# An antibody Fv against the RNA-binding protein KhpA

The starting design is an antibody Fv set against KhpA, an RNA-binding protein from Clostridia. Residues are numbered sequentially along each chain.

Target sequence: MEQLLLDIAKALVDYPDQVSVSSRMSEDGGMMVLELSVAPEDMGKVIGRNGKIARALRSVIKAASIHNSLRCTLEII

Starting design: VH: EVQLVESGGGLVQPGGSLRLSCAASGFTDDFDNAHWVRQAPGKGLEWVAGIDTDVDETYYADSVKGRFTISADTSKNTAYLQMNSLRAEDTAVYYCARVGDYSYGQFAYWGQGTLVTVSS VL: DIQMTQSPSSLSASVGDRVTITCRASQDIRHWLAWYQQKPGKAPKLLISWAVVLQSGVPSRFSGSGSGTDFTLTISSLQPEDFATYYCQQVRELPTTFGQGTKVEIK

In silico complex, binder last:
Amino acid sequence: MEQLLLDIAKALVDYPDQVSVSSRMSEDGGMMVLELSVAPEDMGKVIGRNGKIARALRSVIKAASIHNSLRCTLEII
Amino acid sequence: EVQLVESGGGLVQPGGSLRLSCAASGFTDDFDNAHWVRQAPGKGLEWVAGIDTDVDETYYADSVKGRFTISADTSKNTAYLQMNSLRAEDTAVYYCARVGDYSYGQFAYWGQGTLVTVSS
Amino acid sequence: DIQMTQSPSSLSASVGDRVTITCRASQDIRHWLAWYQQKPGKAPKLLISWAVVLQSGVPSRFSGSGSGTDFTLTISSLQPEDFATYYCQQVRELPTTFGQGTKVEIK
């Protein structure tokens, strides 16, 4: 999961060496939260206009999480 | 070249209704968002309402929830703000705004505003 | 709701001065902040997105910094056209909220 998101995000941004992905459990313990960090200059490239890219990324993560029997969500920090 | 033009402002009594329009022109992208931000005379900016036509969702500030309704006609590139049960504190210049290409909630495009005055 | 507090409320400065305006969020908003300039009788103009990203057509004397709860807008050498009111805005959550504004006046 983390590597998939990392690879996609690096392809979208101008500063791929500043892309990092970490994971944590949600406060209720029911979901893994993937945290994507990019250079501030690249925030718009992973969010997209009106959130369109972020929604696409969440859809890919949701599809991959079902395949791996995981409950995952995405936060962009 | 891109332009947002508000219309429909005016003088109205407390408890009255008014409908604002925001016509967009010169944009090459689909009409997927619009927002209303108001500014009372001599005061700061207050976000009022937003619409996302891609997911058919509307959002409101608590101060206007239940009284104001945002809508859009994407075939006309136009958003609307229906304002009911108007109060004196709704007196403001109402701006139409839209997010930019690499923005989420950060408004790159603004109209020049339309004045709404709620007074007896 | 996230409250945004700007400091100072107003300032007087001369052309060529370095001007610093601060904005504090009541809770962590990461880099999800914008800065606007507004001149009397005009709509706001977006200067900076994502706390630090200068918008196209905005002079390089404008810069933004900060993350989390504390943010700064800096004008490195104030020009006559920079006398205006400046607003910060958080976009981390709805309702999106603005600071109360900082008026920059000519001395």

VH surrounds the target's G48–G51 loop and the helix after it. VH D29, D32, D52 and D54 form salt bridges among target R49, K52 and R55, while CDR-H3 runs along target G44 to G51. VL covers a more hydrophobic surface: W32 and W50 lie against target M43 and I47, H31 and V52 meet target P40, and R30 reaches target E75 to I77.

All structures and binding outcomes here are computed predictions, not measurements. Each mutant is built on the running best and compared with it.

## VH Y104I

Is the VH Y104I mutant predicted to strengthen or weaken binding? Neither: predicted binding stays about the same, so the running best is unchanged. The tyrosine rests against target I47, N50 and G51, and isoleucine keeps I47 and G51. Elsewhere, VL H31 gains target M43 and VL W50 loses target G44. A branched hydrophobic side chain seems able to replace the ring here.

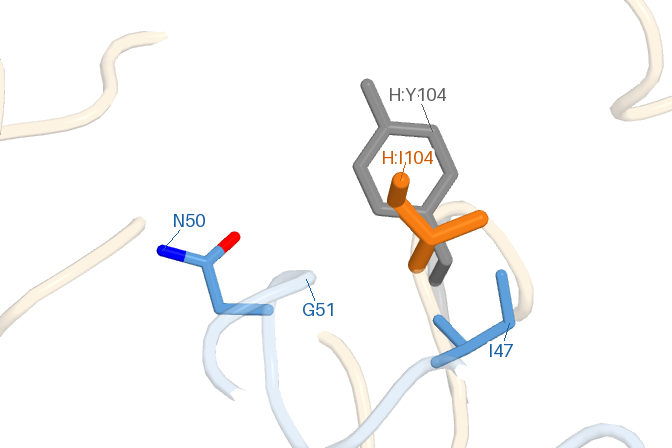
VH Y104I beside target I47, N50 and G51, with the old side chain gray, the new one orange and target residues blue. The close-ups each come from a single predicted structure, whose polar contacts are dashed; only those that persist from model to model count as bonds in the text.

## VH N33S

What happens to affinity when VH N33S is introduced? Predicted affinity holds steady, and the substitution is not kept. Asparagine sits against target N50, which the shorter serine only grazes, suggesting that this contact contributes little.

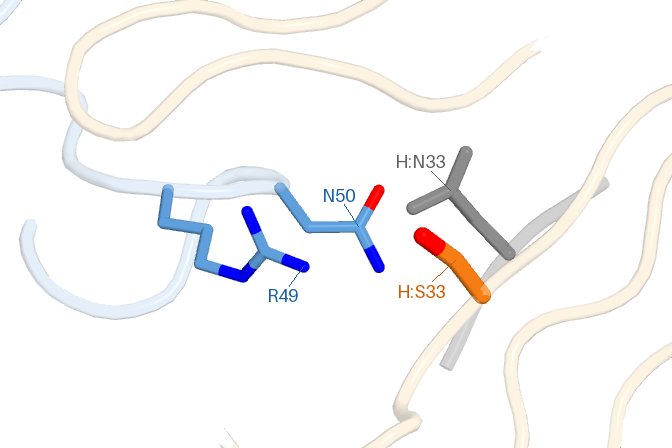
VH N33S with target R49 and N50.

## VH Y102G

If we introduce VH Y102G, should we expect the binder to improve? Yes, an improvement is expected, and this becomes the running best. Tyrosine leans on target G44 and K45, whereas glycine lightly brushes target M43, G44, I47, G48 and R49. VH D32 gains contact with target N50, VL H31 with M43 and VL V53 with P40, although VL W50 loses G44. Removing the ring may let both chains settle more comfortably against this glycine-rich surface.

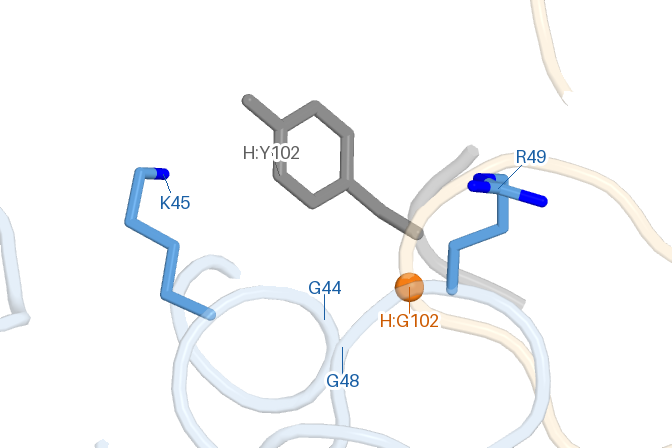
VH Y102G with target G44, K45, G48 and R49.

## VL R30Y and H31Y

Are VL R30Y and H31Y together predicted to strengthen or weaken binding? They are predicted to strengthen it, and both are carried forward. VL Y30 gives up the arginine's salt bridge to target E75 but stays against I77. VL Y31 keeps the histidine's contact with target P40 and loses M43. Aromatic rings plausibly suit exposed isoleucine and proline, but the contacts alone do not explain the gain, and neither substitution can be credited separately.

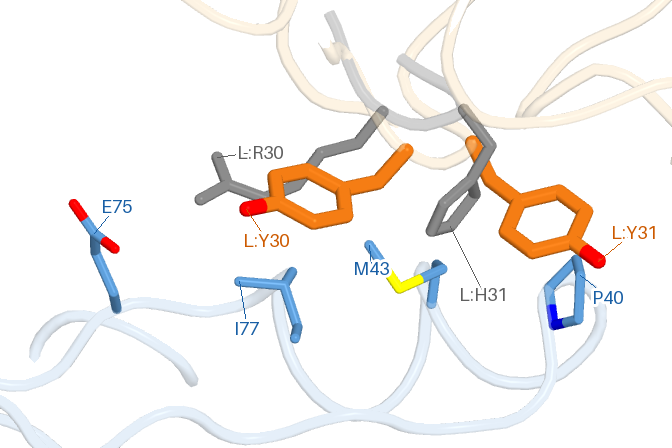
VL R30Y and H31Y with target P40, M43, E75 and I77.

## VH D29G and D32L with VL Y31K

How does affinity respond to VH D29G and D32L with VL Y31K? Predicted affinity falls sharply, and the running best stands. The mutant cannot be placed reliably on the target. Previously, VH D29 pairs with target R49, VH D32 pairs with R49 and K52 and makes a backbone hydrogen bond to N50, and VL Y31 covers target P40. Removing acids from a basic patch is a likely cause, though the lysine may also contribute.

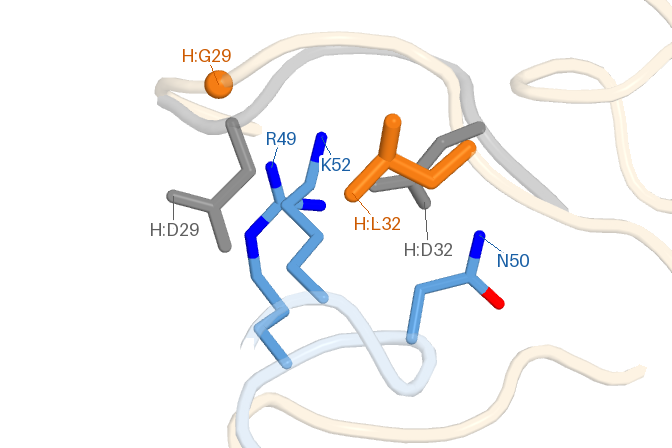
VH D29G and D32L, laid onto the earlier design's pose, with target R49, N50 and K52.

## VH Y104N with VL R92N

Should we expect VH Y104N with VL R92N to improve the binder? No, a large decline is expected, and both are dropped. In the running best, VL R92 forms a salt bridge with target E75 and a hydrogen bond to the I76 backbone; asparagine holds neither. VH N104 only skims target I47, where tyrosine makes firm contact, and VL W32 loses target I76. Either the lost charge pair or the lost hydrophobic bulk could be responsible.

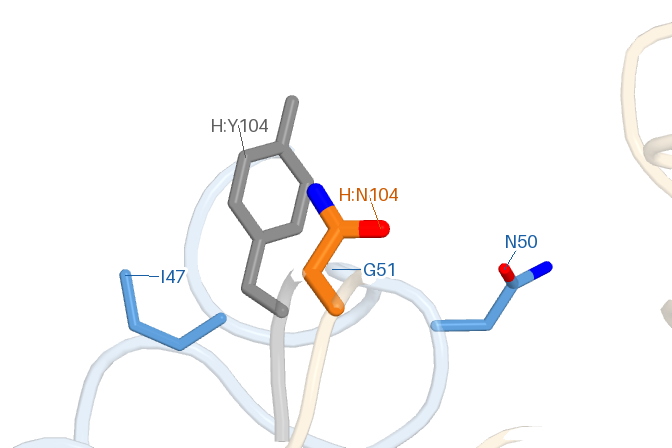
VH Y104N with target I47, N50 and G51.

## VH G102Q with VL W50L

Is VH G102Q with VL W50L predicted to bind more strongly or more weakly? The prediction is much weaker binding, with no dependable pose, so neither is kept. Glutamine puts bulk back where glycine skims target G44, G48 and R49. Leucine offers less surface than the tryptophan spanning target M43 and I47. Crowding, poorer coverage or both could explain the result.

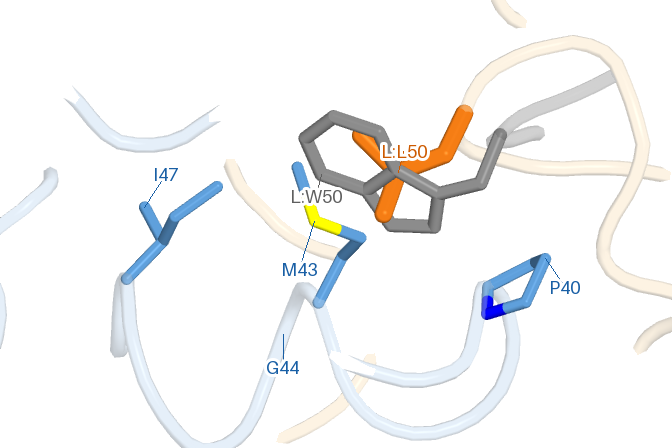
VL W50L with target P40, M43, G44 and I47.

## VH D101E

What does VH D101E do to affinity? Predicted affinity is essentially unchanged, and the aspartate stays. Both acids make only glancing contact with target R49, so the extra length yields no salt bridge.

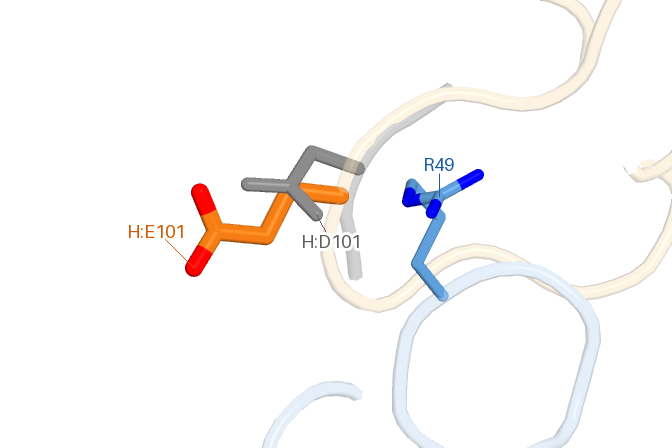
VH D101E with target R49.

## VH Y104I with VL W32I and W50M

If we introduce VH Y104I with VL W32I and W50M, should the binder improve? No, expect a steep decline; the modelled placement becomes uncertain and the running best remains. All the original rings meet target I47, both tryptophans also cover M43, and VL W32 reaches I76. Since VH Y104I alone is tolerated in the starting design, suspicion falls mainly on the tryptophan substitutions. Smaller hydrophobic side chains may not cover this broad patch.

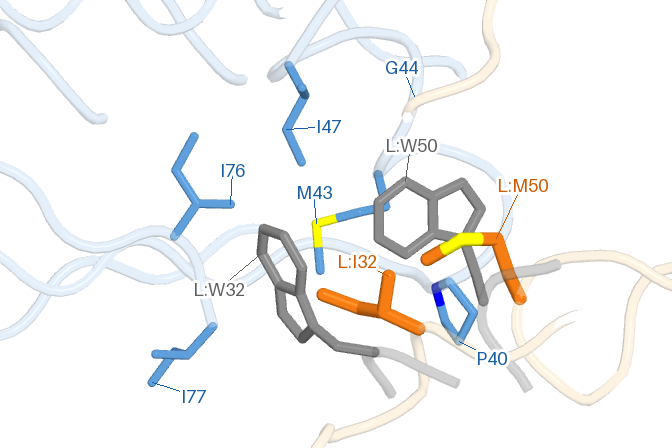
VL W32I and W50M with target P40, M43, G44, I47, I76 and I77.

## VH D32Y with VL Y30V and V52L

Are VH D32Y, VL Y30V and VL V52L predicted to strengthen or weaken binding? They are predicted to weaken it greatly, leaving no convincing pose, and none is retained. Tyrosine cannot reproduce the salt bridges from VH D32 to target R49 and K52. The VL substitutions shrink the side chain at target I77 and enlarge the one at P40. The lost acid is a plausible cause, but it is not isolated.

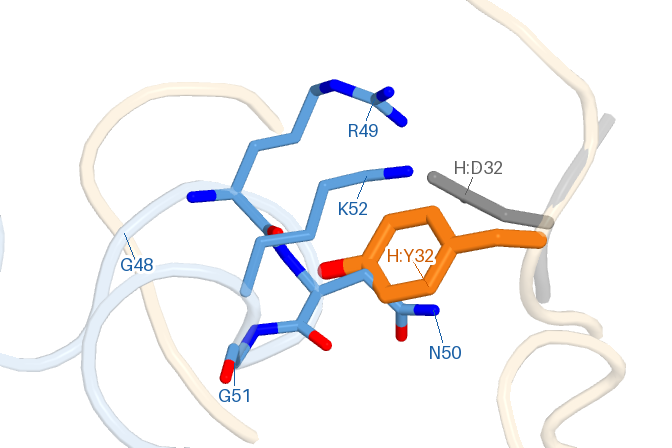
VH D32Y, laid onto the earlier design's pose, with target G48, R49, N50, G51 and K52.

## VH V99N

What happens to affinity with VH V99N? Predicted affinity rises, making this the running best. Valine and asparagine both lie at the fringe of target N50, so the contacts do not explain the gain. A polar amide may suit these surroundings or help shape CDR-H3.

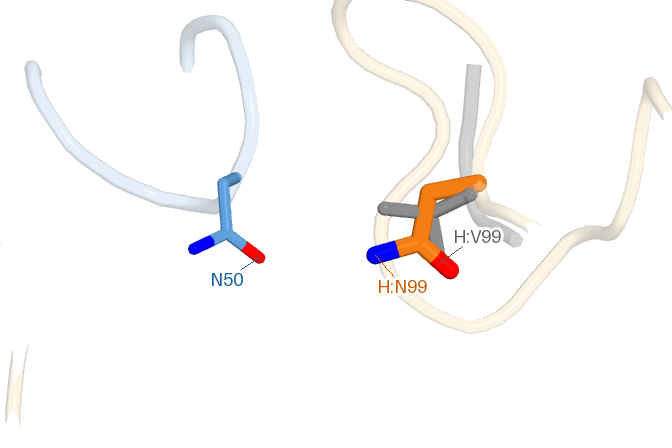
VH V99N with target N50.

## VH N33S with VL Y30R and R92I

Would VH N33S with VL Y30R and R92I be expected to improve the binder? No, a large decline is expected, and all are set aside. VL I92 loses the arginine's links to target E75 and the I76 backbone. VL R30 touches target I77 without recovering its original salt bridge, and VH S33 remains marginal at target N50. VL Y31 gains target M43 and a hydrogen bond to the V38 backbone, but VL W32 loses I47. With VH N33S neutral earlier, the VL pair is the likelier cause.

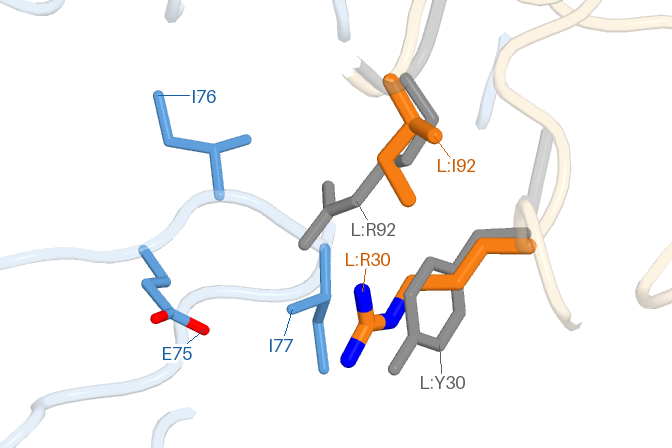
VL Y30R and R92I with target E75, I76 and I77.

## VH D30E and D101S with VL W50I

Is the mutant with VH D30E, VH D101S and VL W50I predicted to bind more strongly or more weakly? It is predicted to bind far more weakly and has no trustworthy placement, so the running best holds. Both VH aspartates only brush target R49, while VL W50 lies firmly against target M43 and I47. That points toward the lost tryptophan, although the VH substitutions cannot be cleared.

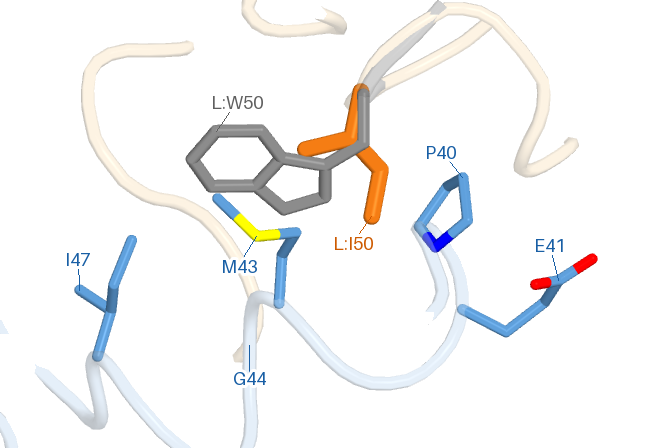
VL W50I, laid onto the earlier design's pose, with target P40, E41, M43, G44 and I47.

## VH S103N

How does affinity change with VH S103N? Predicted affinity stays level, and the mutant is not adopted. By now the serine has no lasting contact with the target, and asparagine adds none.

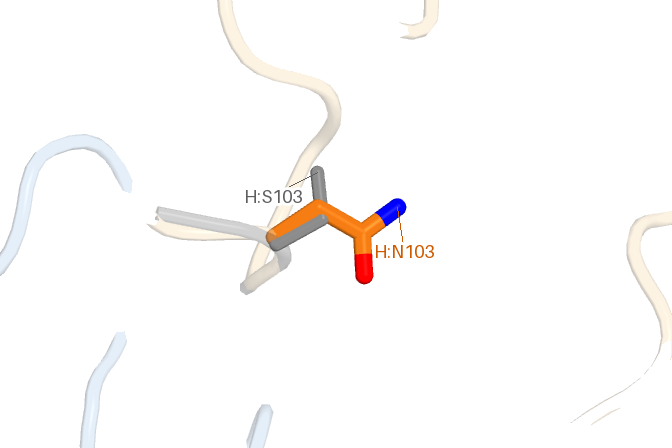
VH S103N, with no target residue close enough to be drawn.

## VH S103N with VL L33F and E93R

If we combine VH S103N with VL L33F and E93R, should we expect improvement? Yes, improvement is expected, and all enter the running best. VH 103 and VL 33 make no persistent target contact before or after. VL R93 just reaches target E75, which the glutamate does not. Reversing that charge may ease repulsion, and phenylalanine may support neighbouring VL W32. VH S103N is neutral alone, so the gain probably involves one or both VL substitutions.

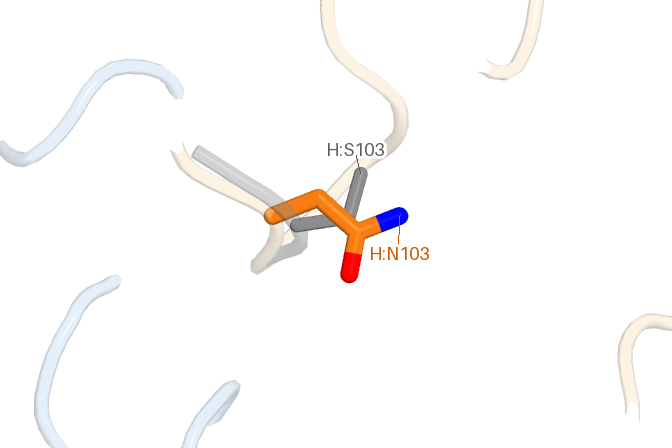
VH S103N in the combined mutant, with no target residue close enough to be drawn.

## VH D30S with VL V53F

Are VH D30S and VL V53F predicted to strengthen or weaken binding? They are predicted to weaken it substantially, and neither is kept. VH S30 still hydrogen-bonds to target R49, replacing a backbone hydrogen bond, but the nearby negative charge is gone. VL V53 sits against target E41, while phenylalanine hardly reaches it. Weaker attraction or an ill-fitting ring could account for the drop.

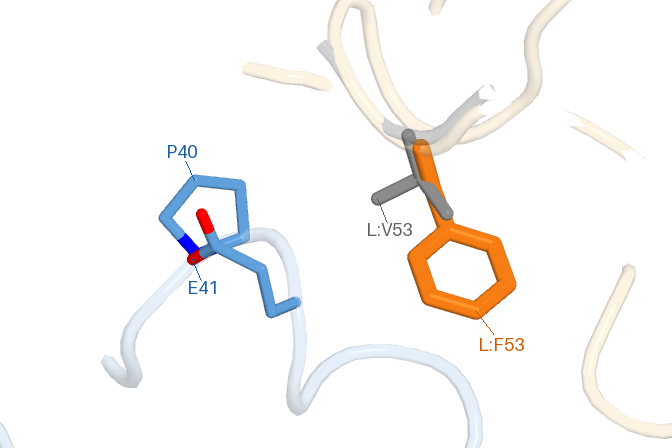
VL V53F with target P40 and E41.

## What KhpA wants from a binder

The overall best carries VH V99N, Y102G and S103N with VL R30Y, H31Y, L33F and E93R. It is predicted to bind far better than the starting design, with a confidently modelled interface.

Final design: VH: EVQLVESGGGLVQPGGSLRLSCAASGFTDDFDNAHWVRQAPGKGLEWVAGIDTDVDETYYADSVKGRFTISADTSKNTAYLQMNSLRAEDTAVYYCARNGDGNYGQFAYWGQGTLVTVSS VL: DIQMTQSPSSLSASVGDRVTITCRASQDIYYWFAWYQQKPGKAPKLLISWAVVLQSGVPSRFSGSGSGTDFTLTISSLQPEDFATYYCQQVRRLPTTFGQGTKVEIK

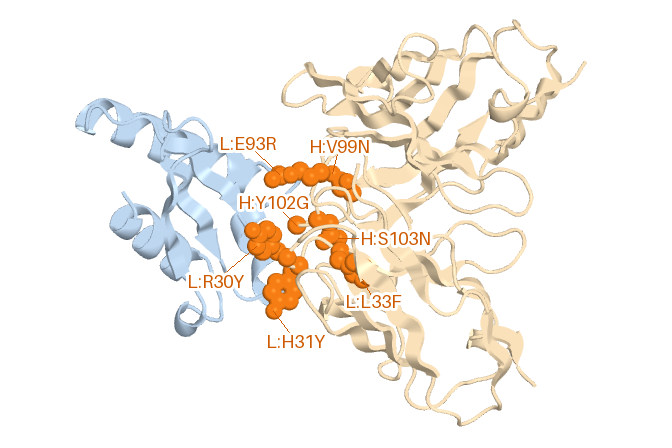
The whole final complex, with the target pale blue, the binder pale orange and side chains that differ from the start as orange spheres.

The predictions favor acids around the target's basic loop and helix. VH D32, D52 and D54 pair with target R49, K52 and R55 and hydrogen-bond to N50, with VH D29 and D30 flanking R49. Within CDR-H3, they favor asparagine at 99, glycine at 102 and a hydrophobic side chain at 104.

On VL, they favor broad aromatic coverage: W32 and W50 over target M43 and I47, Y31 at P40 and Y30 at I77. Small valines at VL 52 and 53 border target P40 and E41. Target E75 appears to want positive charge, supplied by VL R92 and perhaps helped by VL R93.

The predictions argue against bulk at VH 102 and against replacing VH D32, VL W50 or VL R92. Every mutant replacing one of those last three is predicted to bind far worse, though each carries other substitutions that may share the blame.